Nanobody design against F420H2 dehydrogenase subunit FpoO

The target is F420H2 dehydrogenase subunit FpoO from unclassified Candidatus Methanoperedenaceae, possibly one domain of it: MADCDLCGVGRPTLCPVKVHDPRVKTQYPAGTWRNLSEECLNSCYEANVSKIPSDAKKCDLCGTRDEAMYKVDVSVPTFGEPYSRAETRAICESCLAACEESYNRRQAEKEEGHHH

The starting nanobody, numbered sequentially like the target, is: QVQLVESGGGLVQAGGSLRLSCAASGRTVYIETMGWFRQAPGKERDIVAAIDWYSGITYYADSVKGRFTISRDNAKNTVYLQMNSLKPEDTAVYYCNADYVYAGGSGYGESWGQGTQVTVSS

The predicted pose of the binder on its target:
Amino acid sequence: MADCDLCGVGRPTLCPVKVHDPRVKTQYPAGTWRNLSEECLNSCYEANVSKIPSDAKKCDLCGTRDEAMYKVDVSVPTFGEPYSRAETRAICESCLAACEESYNRRQAEKEEGHHH
Amino acid sequence: QVQLVESGGGLVQAGGSLRLSCAASGRTVYIETMGWFRQAPGKERDIVAAIDWYSGITYYADSVKGRFTISRDNAKNTVYLQMNSLKPEDTAVYYCNADYVYAGGSGYGESWGQGTQVTVSS
């Protein structure tokens, strides 16, 4: 079990997303893997459709400061009732595009498995 | 357990051409990026060319732009490197590289081929 890189919640299955962290020296082609819960991946997919701007300066997935940021709402567990709360993350356009690719791959795989 | 198998290397005269192939086999994966690196004796392994699998966007080292072309065959999980106008400084072991997401679950990986020798004589 590993933690989601966006909300910090532990999950047995995580969805890989390749992002470009400007602080990491990169071989070409550049990229660093992040792991997202399915819930957070879905939230990133929906945010890529709605494109609600964020005033945040840094992307919460790759760390870039050089792109427009968009709001992504995630659910973070709390100790007491209601046992979760919404928090807002800021994700750059490039990372939302990477999440869309991962989301589409995940959905296609589910549909293939479902036909049995 | 993804294996990359290179082919197409060899000895060629300067000005000649070679075509390298690299096929991914084994466990089913979704390729993210495939490409070629090279290493000459006593030097570090350097990028030559790469392709983002789904977008088709290609990347080339400056030293090979206009002479080398990378392409892919999605159905075969295979990448190709067409090397034209070869020069003695292109002499190196060429390595295929891929990163990918495993099908049927979670996880990602990276694989390297064993390398294929390209020798360009003057």

All structures and binding outcomes here are computer predictions from a modelled interface, not measurements.

The first candidate makes the substitution Y100V in the binder's CDR3, where the tyrosine only grazes the target's W33. It ranks far worse than the starting design, and the model finds no reliable way to dock it. With so little direct contact to lose, the ring may matter mainly for supporting the loop.

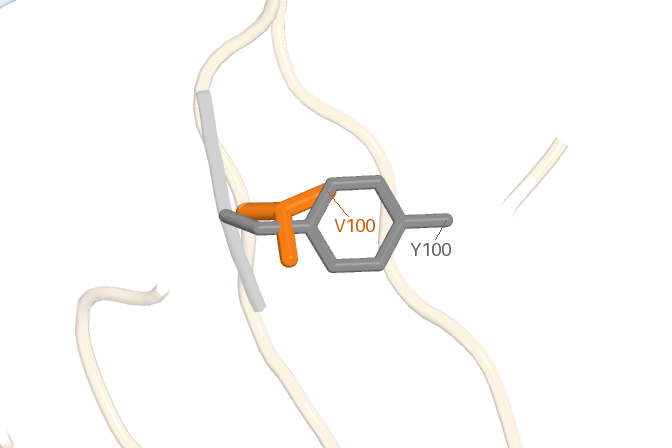
Y100V, with no target residue near enough to draw; close-ups show old side chains in gray, new ones in orange and target residues in blue. Throughout, dashed lines are the polar contacts of just the one model drawn; the text goes by what most predictions agree on, which may be fewer bonds.

Next comes Y108W, enlarging a CDR3 ring that rests against the target's strand residues P16 and W33. This is predicted to diminish binding sharply, leaving no dependable pose. Tyrosine's particular shape may suit this surface, and tryptophan is wider and lacks its hydroxyl.

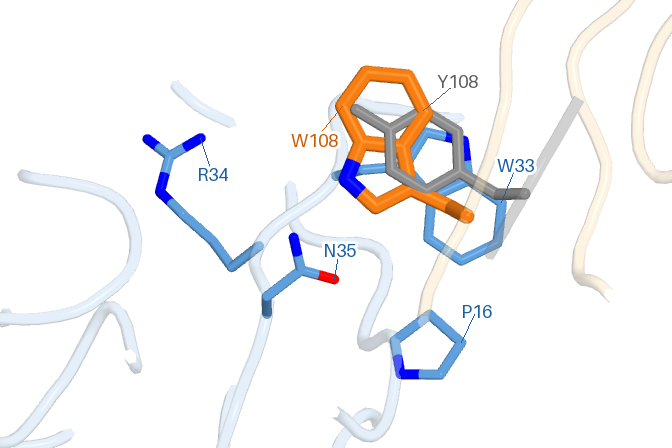
Y108W with target P16, W33, R34 and N35.

A103I replaces a CDR3 alanine that just brushes the target's helix at E109. The candidate ranks far worse and cannot be placed with confidence. A branched hydrophobic side chain may crowd the loop or sit poorly beside the acid.

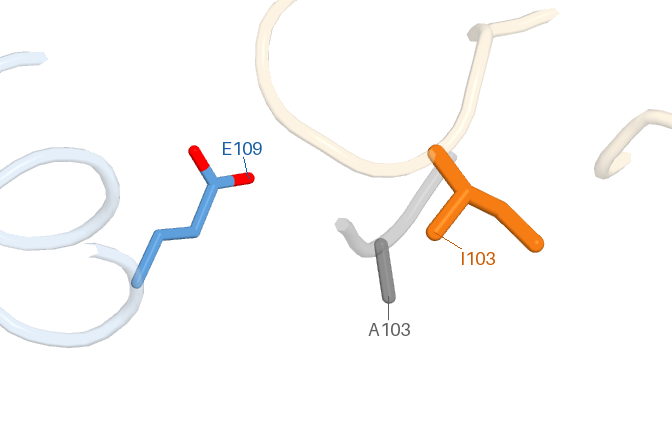
A103I beside target E109.

Still on the starting design, Y30R, D52E and G104D go in together. In CDR1, Y30 lies against the target's R105 and E109 and hydrogen bonds to E109. D52 in CDR2 has no stable contact, while G104 in CDR3 bonds to E109 through its backbone. Predicted binding drops steeply, and no clear complex emerges. Arginine near the target's R105 or aspartate near its E109 could bring repulsion, but the effects cannot be separated.

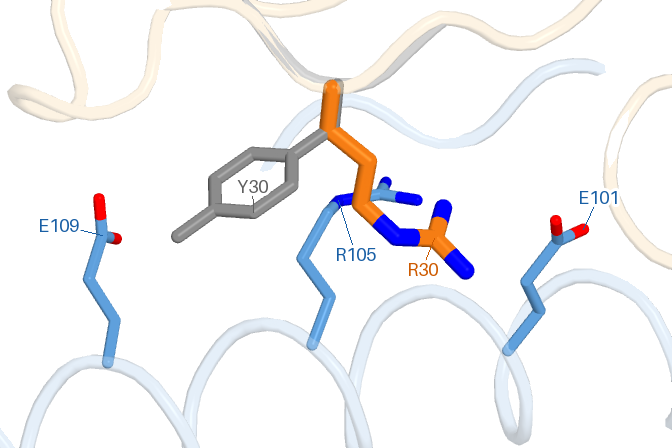
Y30R with target E101, R105 and E109.

G107L adds a side chain where CDR3 skims the target's L14 and P16. It ranks far below the parent, with no trustworthy pose. The loop may need glycine's small size or backbone freedom here.

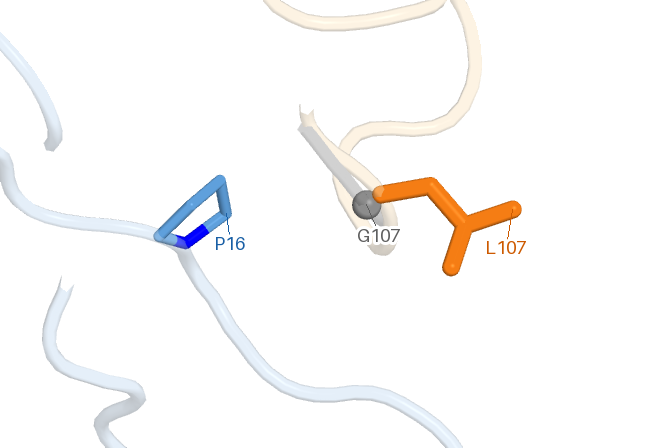
G107L beside target P16.

The next candidate combines D52E, D99Y, G105W and S106T. Binder D52 has no lasting contact. In CDR3, D99 forms a salt bridge with the target's K18 and touches its W33, G105 grazes its R106 and E109, and S106 leans on its L14. The combination ranks better and becomes the parent.

The binder shifts, and its new W105 lies against the target's P16, W33, S102, R105, R106 and E109, hydrogen bonding to S102 and to the backbones of P16 and S102. Y99 trades the salt bridge for packing against target Y28 and W33, T106 meets target T13, and E52 lightly touches target K18 and A30. Framework D46 and the I47 backbone gain hydrogen bonds to target Q27, while binder E32 loses its salt bridge to R105 and an unfavorable approach to the target's E101. A tryptophan spanning strand and helix is an appealing explanation, though no substitution is tested alone.

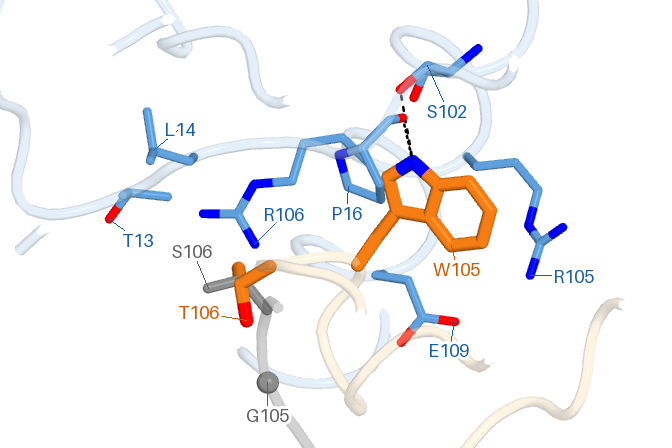
G105W and S106T with target T13, L14, P16, S102, R105, R106 and E109.

G104D is now tried by itself, at a glycine whose backbone hydrogen bonds to the target's R106 and E109. It is predicted to diminish binding greatly, and the model cannot settle on a pose. Aspartate probably crowds this close approach to the helix and puts negative charge near E109.

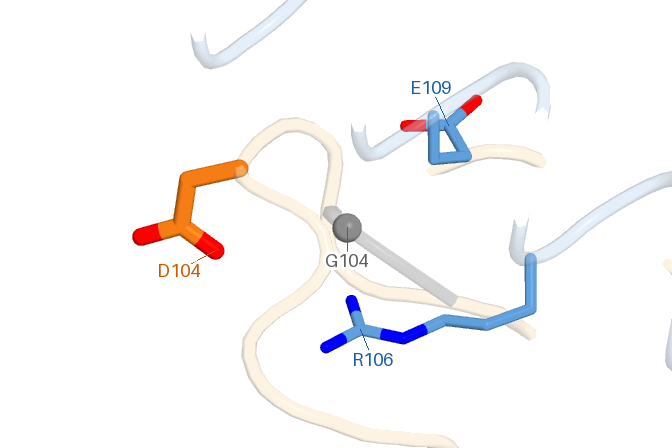
G104D with target R106 and E109.

Y108V shrinks a tyrosine that now covers the target's P16, W33, R34 and N35 and hydrogen bonds to the W33 backbone. The candidate ranks worse. Valine keeps P16 and W33 but loses the other contacts, and a regained salt bridge from binder E32 to target R105 does not compensate. Since tryptophan also fared poorly, the site seems to favor tyrosine's combination of reach, shape and hydroxyl.

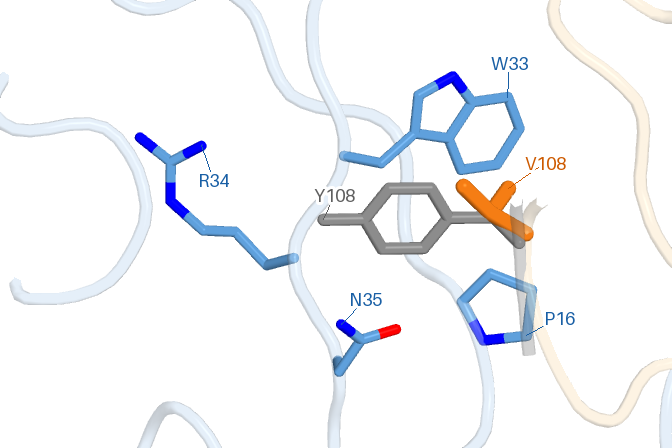
Y108V with target P16, W33, R34 and N35.

E32F, E52R and A103L follow as a set. In the parent, CDR1's E32 rests on the target's W33, E52 grazes its K18 and A30, and A103 brushes its E109. The result ranks much worse, without a credible pose. Removing acids and adding arginine near the target's K18 may be unfavorable, and leucine at 103 echoes the earlier isoleucine, but the cause stays open.

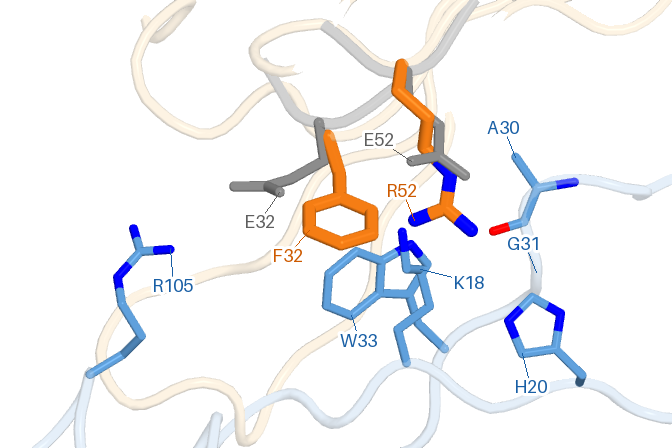
E32F and E52R with target K18, H20, A30, G31, W33 and R105.

Y100W changes a tyrosine that has no consistent target contact in this parent. It is predicted to boost binding and is carried forward. The tryptophan makes no steady contact either, but binder E52 gains a salt bridge to target K18, and framework I47 reaches target P29. Taken with the valine result, this suggests that a large aromatic helps indirectly, perhaps by bracing CDR3.

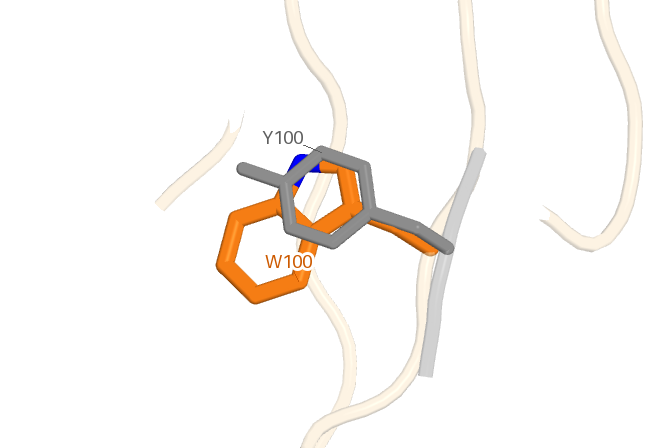
Y100W, with no target residue near enough to draw.

Another candidate carries Y59W, V101T and G104V. CDR2's Y59 sits against the target's loop at P29 and A30, CDR3's V101 against its P16 and W33, and G104 makes backbone hydrogen bonds to its R106 and E109. This one ranks far worse.

The pose moves. W59 retains the loop contacts, but T101 has no stable contact and V104 only skims target L14 and P16. Binder Y30 leaves E109 and D46 loses its bond to Q27, despite new contacts from binder E32 to target W33 and from W105 to target L14 and C15. A polar group at 101 or branching at 104 could each unsettle the fit.

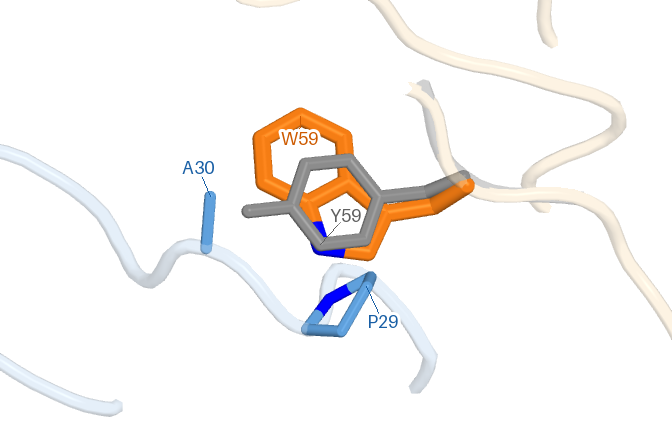
Y59W with target P29 and A30.

Y30W, T33Y, E52L and W105V are tested together. Binder Y30 hydrogen bonds to the target's E109, CDR1's T33 grazes its A30, E52 pairs with its K18, and W105 spans its P16, W33 and helix. Predicted binding falls heavily, and no convincing complex forms. Valine could hardly fill the tryptophan's space, although the other changes may contribute too.

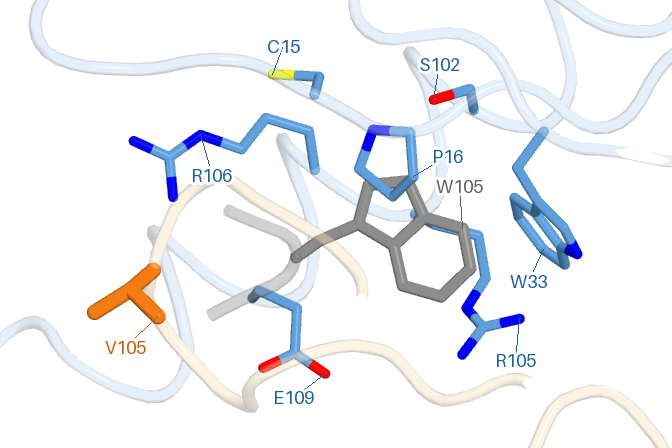
W105V with target C15, P16, W33, S102, R105, R106 and E109.

Then come Y59P, W105Y and G107R. Y59 covers the target's P29 and A30, W105 hydrogen bonds to its S102 and P16 backbone amid broad packing, and G107 pairs backbone to backbone with its L14. The candidate ranks far behind the parent and has no reliable pose. Proline may distort the binder's strand, tyrosine lacks the indole's shape, and arginine may obstruct the backbone pairing. Any of these could be responsible.

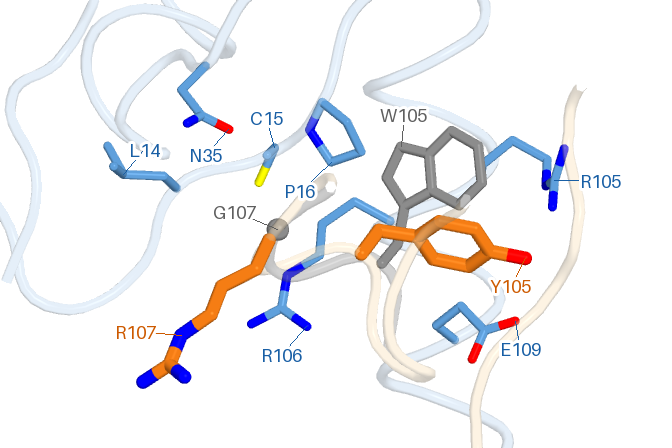
W105Y and G107R with target L14, C15, P16, N35, R105, R106 and E109.

The next set is T28G, E32D and T58A. Neither T28 in CDR1 nor T58 in CDR2 holds a steady contact, while E32 touches the target's W33 and, in this parent, forms a salt bridge with its R105. The set is predicted to boost binding, making it the new parent.

The shorter D32 stays against W33 but pairs with the target's K18, which binder E52 releases. Binder E110 gains packing against target Y28, and I47 loses P29. Aspartate may be better placed for the lysine, but G28 and A58, though still out of contact, could also help by altering the loops.

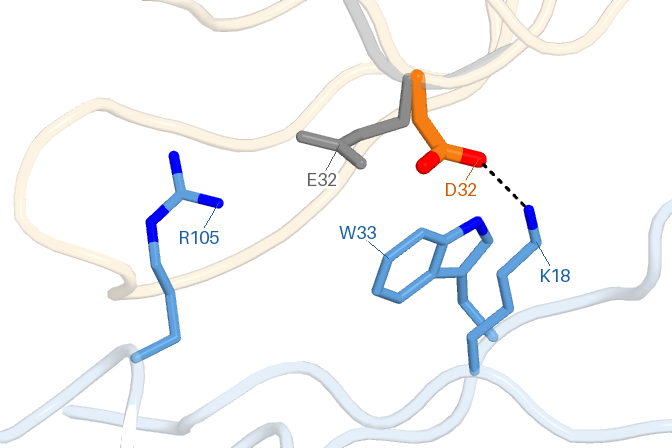
E32D with target K18, W33 and R105.

Y59W and G104S come with T106L and Y108G in the following candidate. The original residues contact the target at P29 and A30 (Y59), R106 and E109 (G104), T13 (T106), and P16 and W33 through N35 (Y108). It ranks much worse, with the docking unresolved. Removing the ring at 108 is a likely contributor, given that valine there already carried a cost.

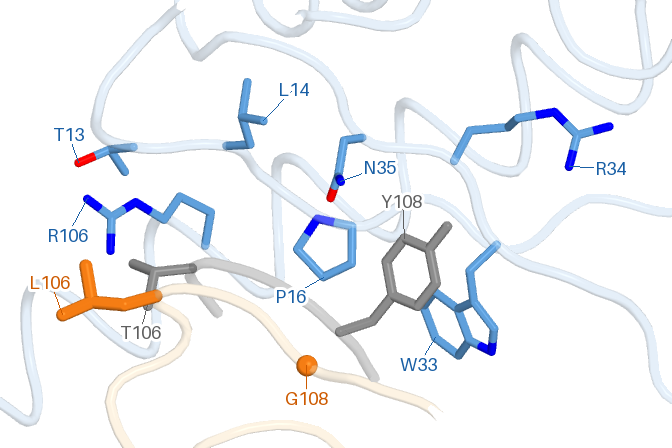
Y108G and T106L with target T13, L14, P16, W33, R34, N35 and R106.

G104A adds just a methyl group to the glycine that bonds to the target's R106 and E109. Its rank is essentially unchanged, and the parent is kept. Alanine preserves the backbone bond to R106, and binder W105 gains one to the target's S102 backbone, but binder positions 30, 104 and 105 all lose contact with E109. There seems to be room for a methyl, whereas every candidate with something larger here ranks far worse.

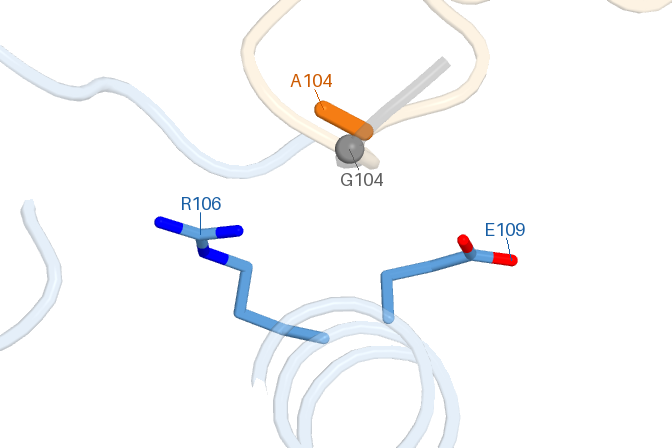
G104A with target R106 and E109.

Y30K, Y59R, T106W and Y108L are introduced at once. Y30 normally meets the target's R105 and E109, Y59 its P29 and A30, T106 its T13, and Y108 its strand surface around W33. The changes are predicted to diminish binding severely and yield no dependable pose. Losing the interface tyrosines while adding positive charge and bulk offers several possible causes.

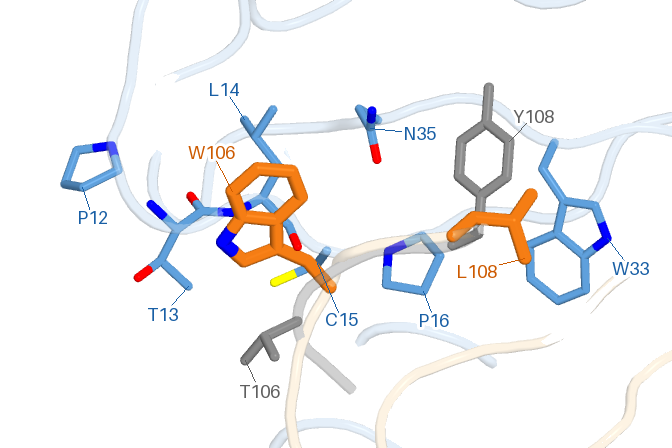
T106W and Y108L with target P12, T13, L14, C15, P16, W33 and N35.

D32E, E52S, Y99P and T106S make up another candidate. D32 pairs with the target's K18, E52 grazes its K18 and A30, Y99 lies against its Y28, T32 and W33, and T106 touches its T13. This ranks far worse, and the model cannot place it reliably. Glutamate at 32 and serine at 106 both appear in earlier docked designs, so suspicion leans toward proline, which removes a ring and constrains the CDR3 backbone, though it is not isolated.

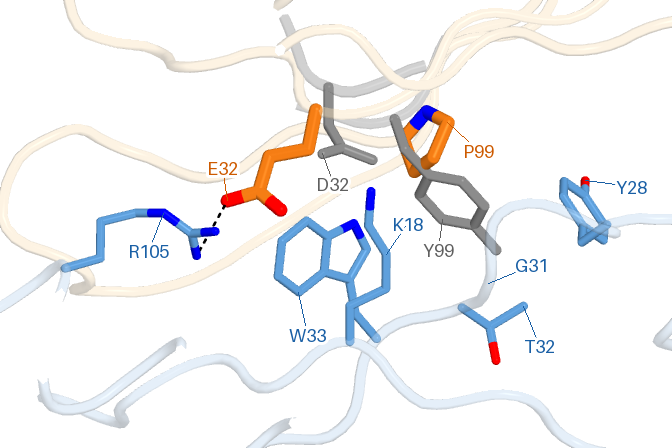
D32E and Y99P with target K18, Y28, G31, T32, W33 and R105.

The best design overall carries T28G, E32D, D52E, T58A, D99Y, Y100W, G105W and S106T. It ranks far better than the start and has a confidently predicted interface: QVQLVESGGGLVQAGGSLRLSCAASGRGVYIDTMGWFRQAPGKERDIVAAIEWYSGIAYYADSVKGRFTISRDNAKNTVYLQMNSLKPEDTAVYYCNAYWVYAGWTGYGESWGQGTQVTVSS

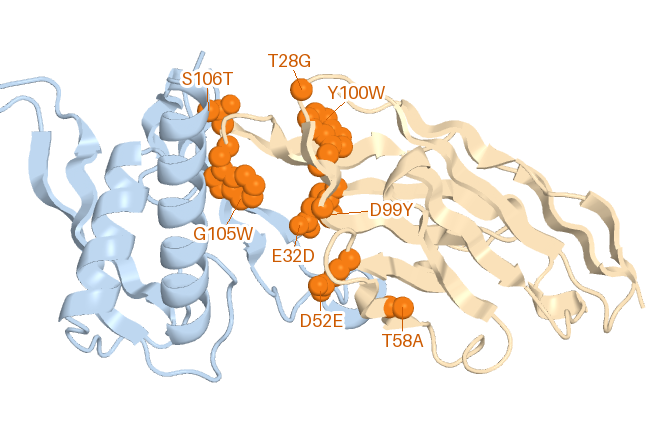
The final complex, with the target in pale blue, the binder in pale orange and side chains that differ from the start as orange spheres.

The predictions favor a binder that surrounds the target's P16 and W33 with aromatic and hydrophobic CDR3 side chains: Y99, V101, a W105 that also reaches the helix, and a Y108 that bonds to the W33 backbone. A large aromatic at binder position 100 appears to help indirectly. Around this core, the preferred design pairs D32 with target K18, Y30 with R105 and E109, Y59 with P29 and A30, and T106 with T13, while framework F37, D46 and I47 hold Q27 and binder E110 meets Y28. Many of these preferences rest on grouped substitutions or modelled contacts alone.

The predictions also favor small residues where CDR3 runs close to the target: alanine at 103, glycine or alanine at 104, and glycine at 107. The changes they most clearly disfavor are bulk at 103 or 107, an acid at 104, valine at 100, and either enlarging or shrinking the tyrosine at 108.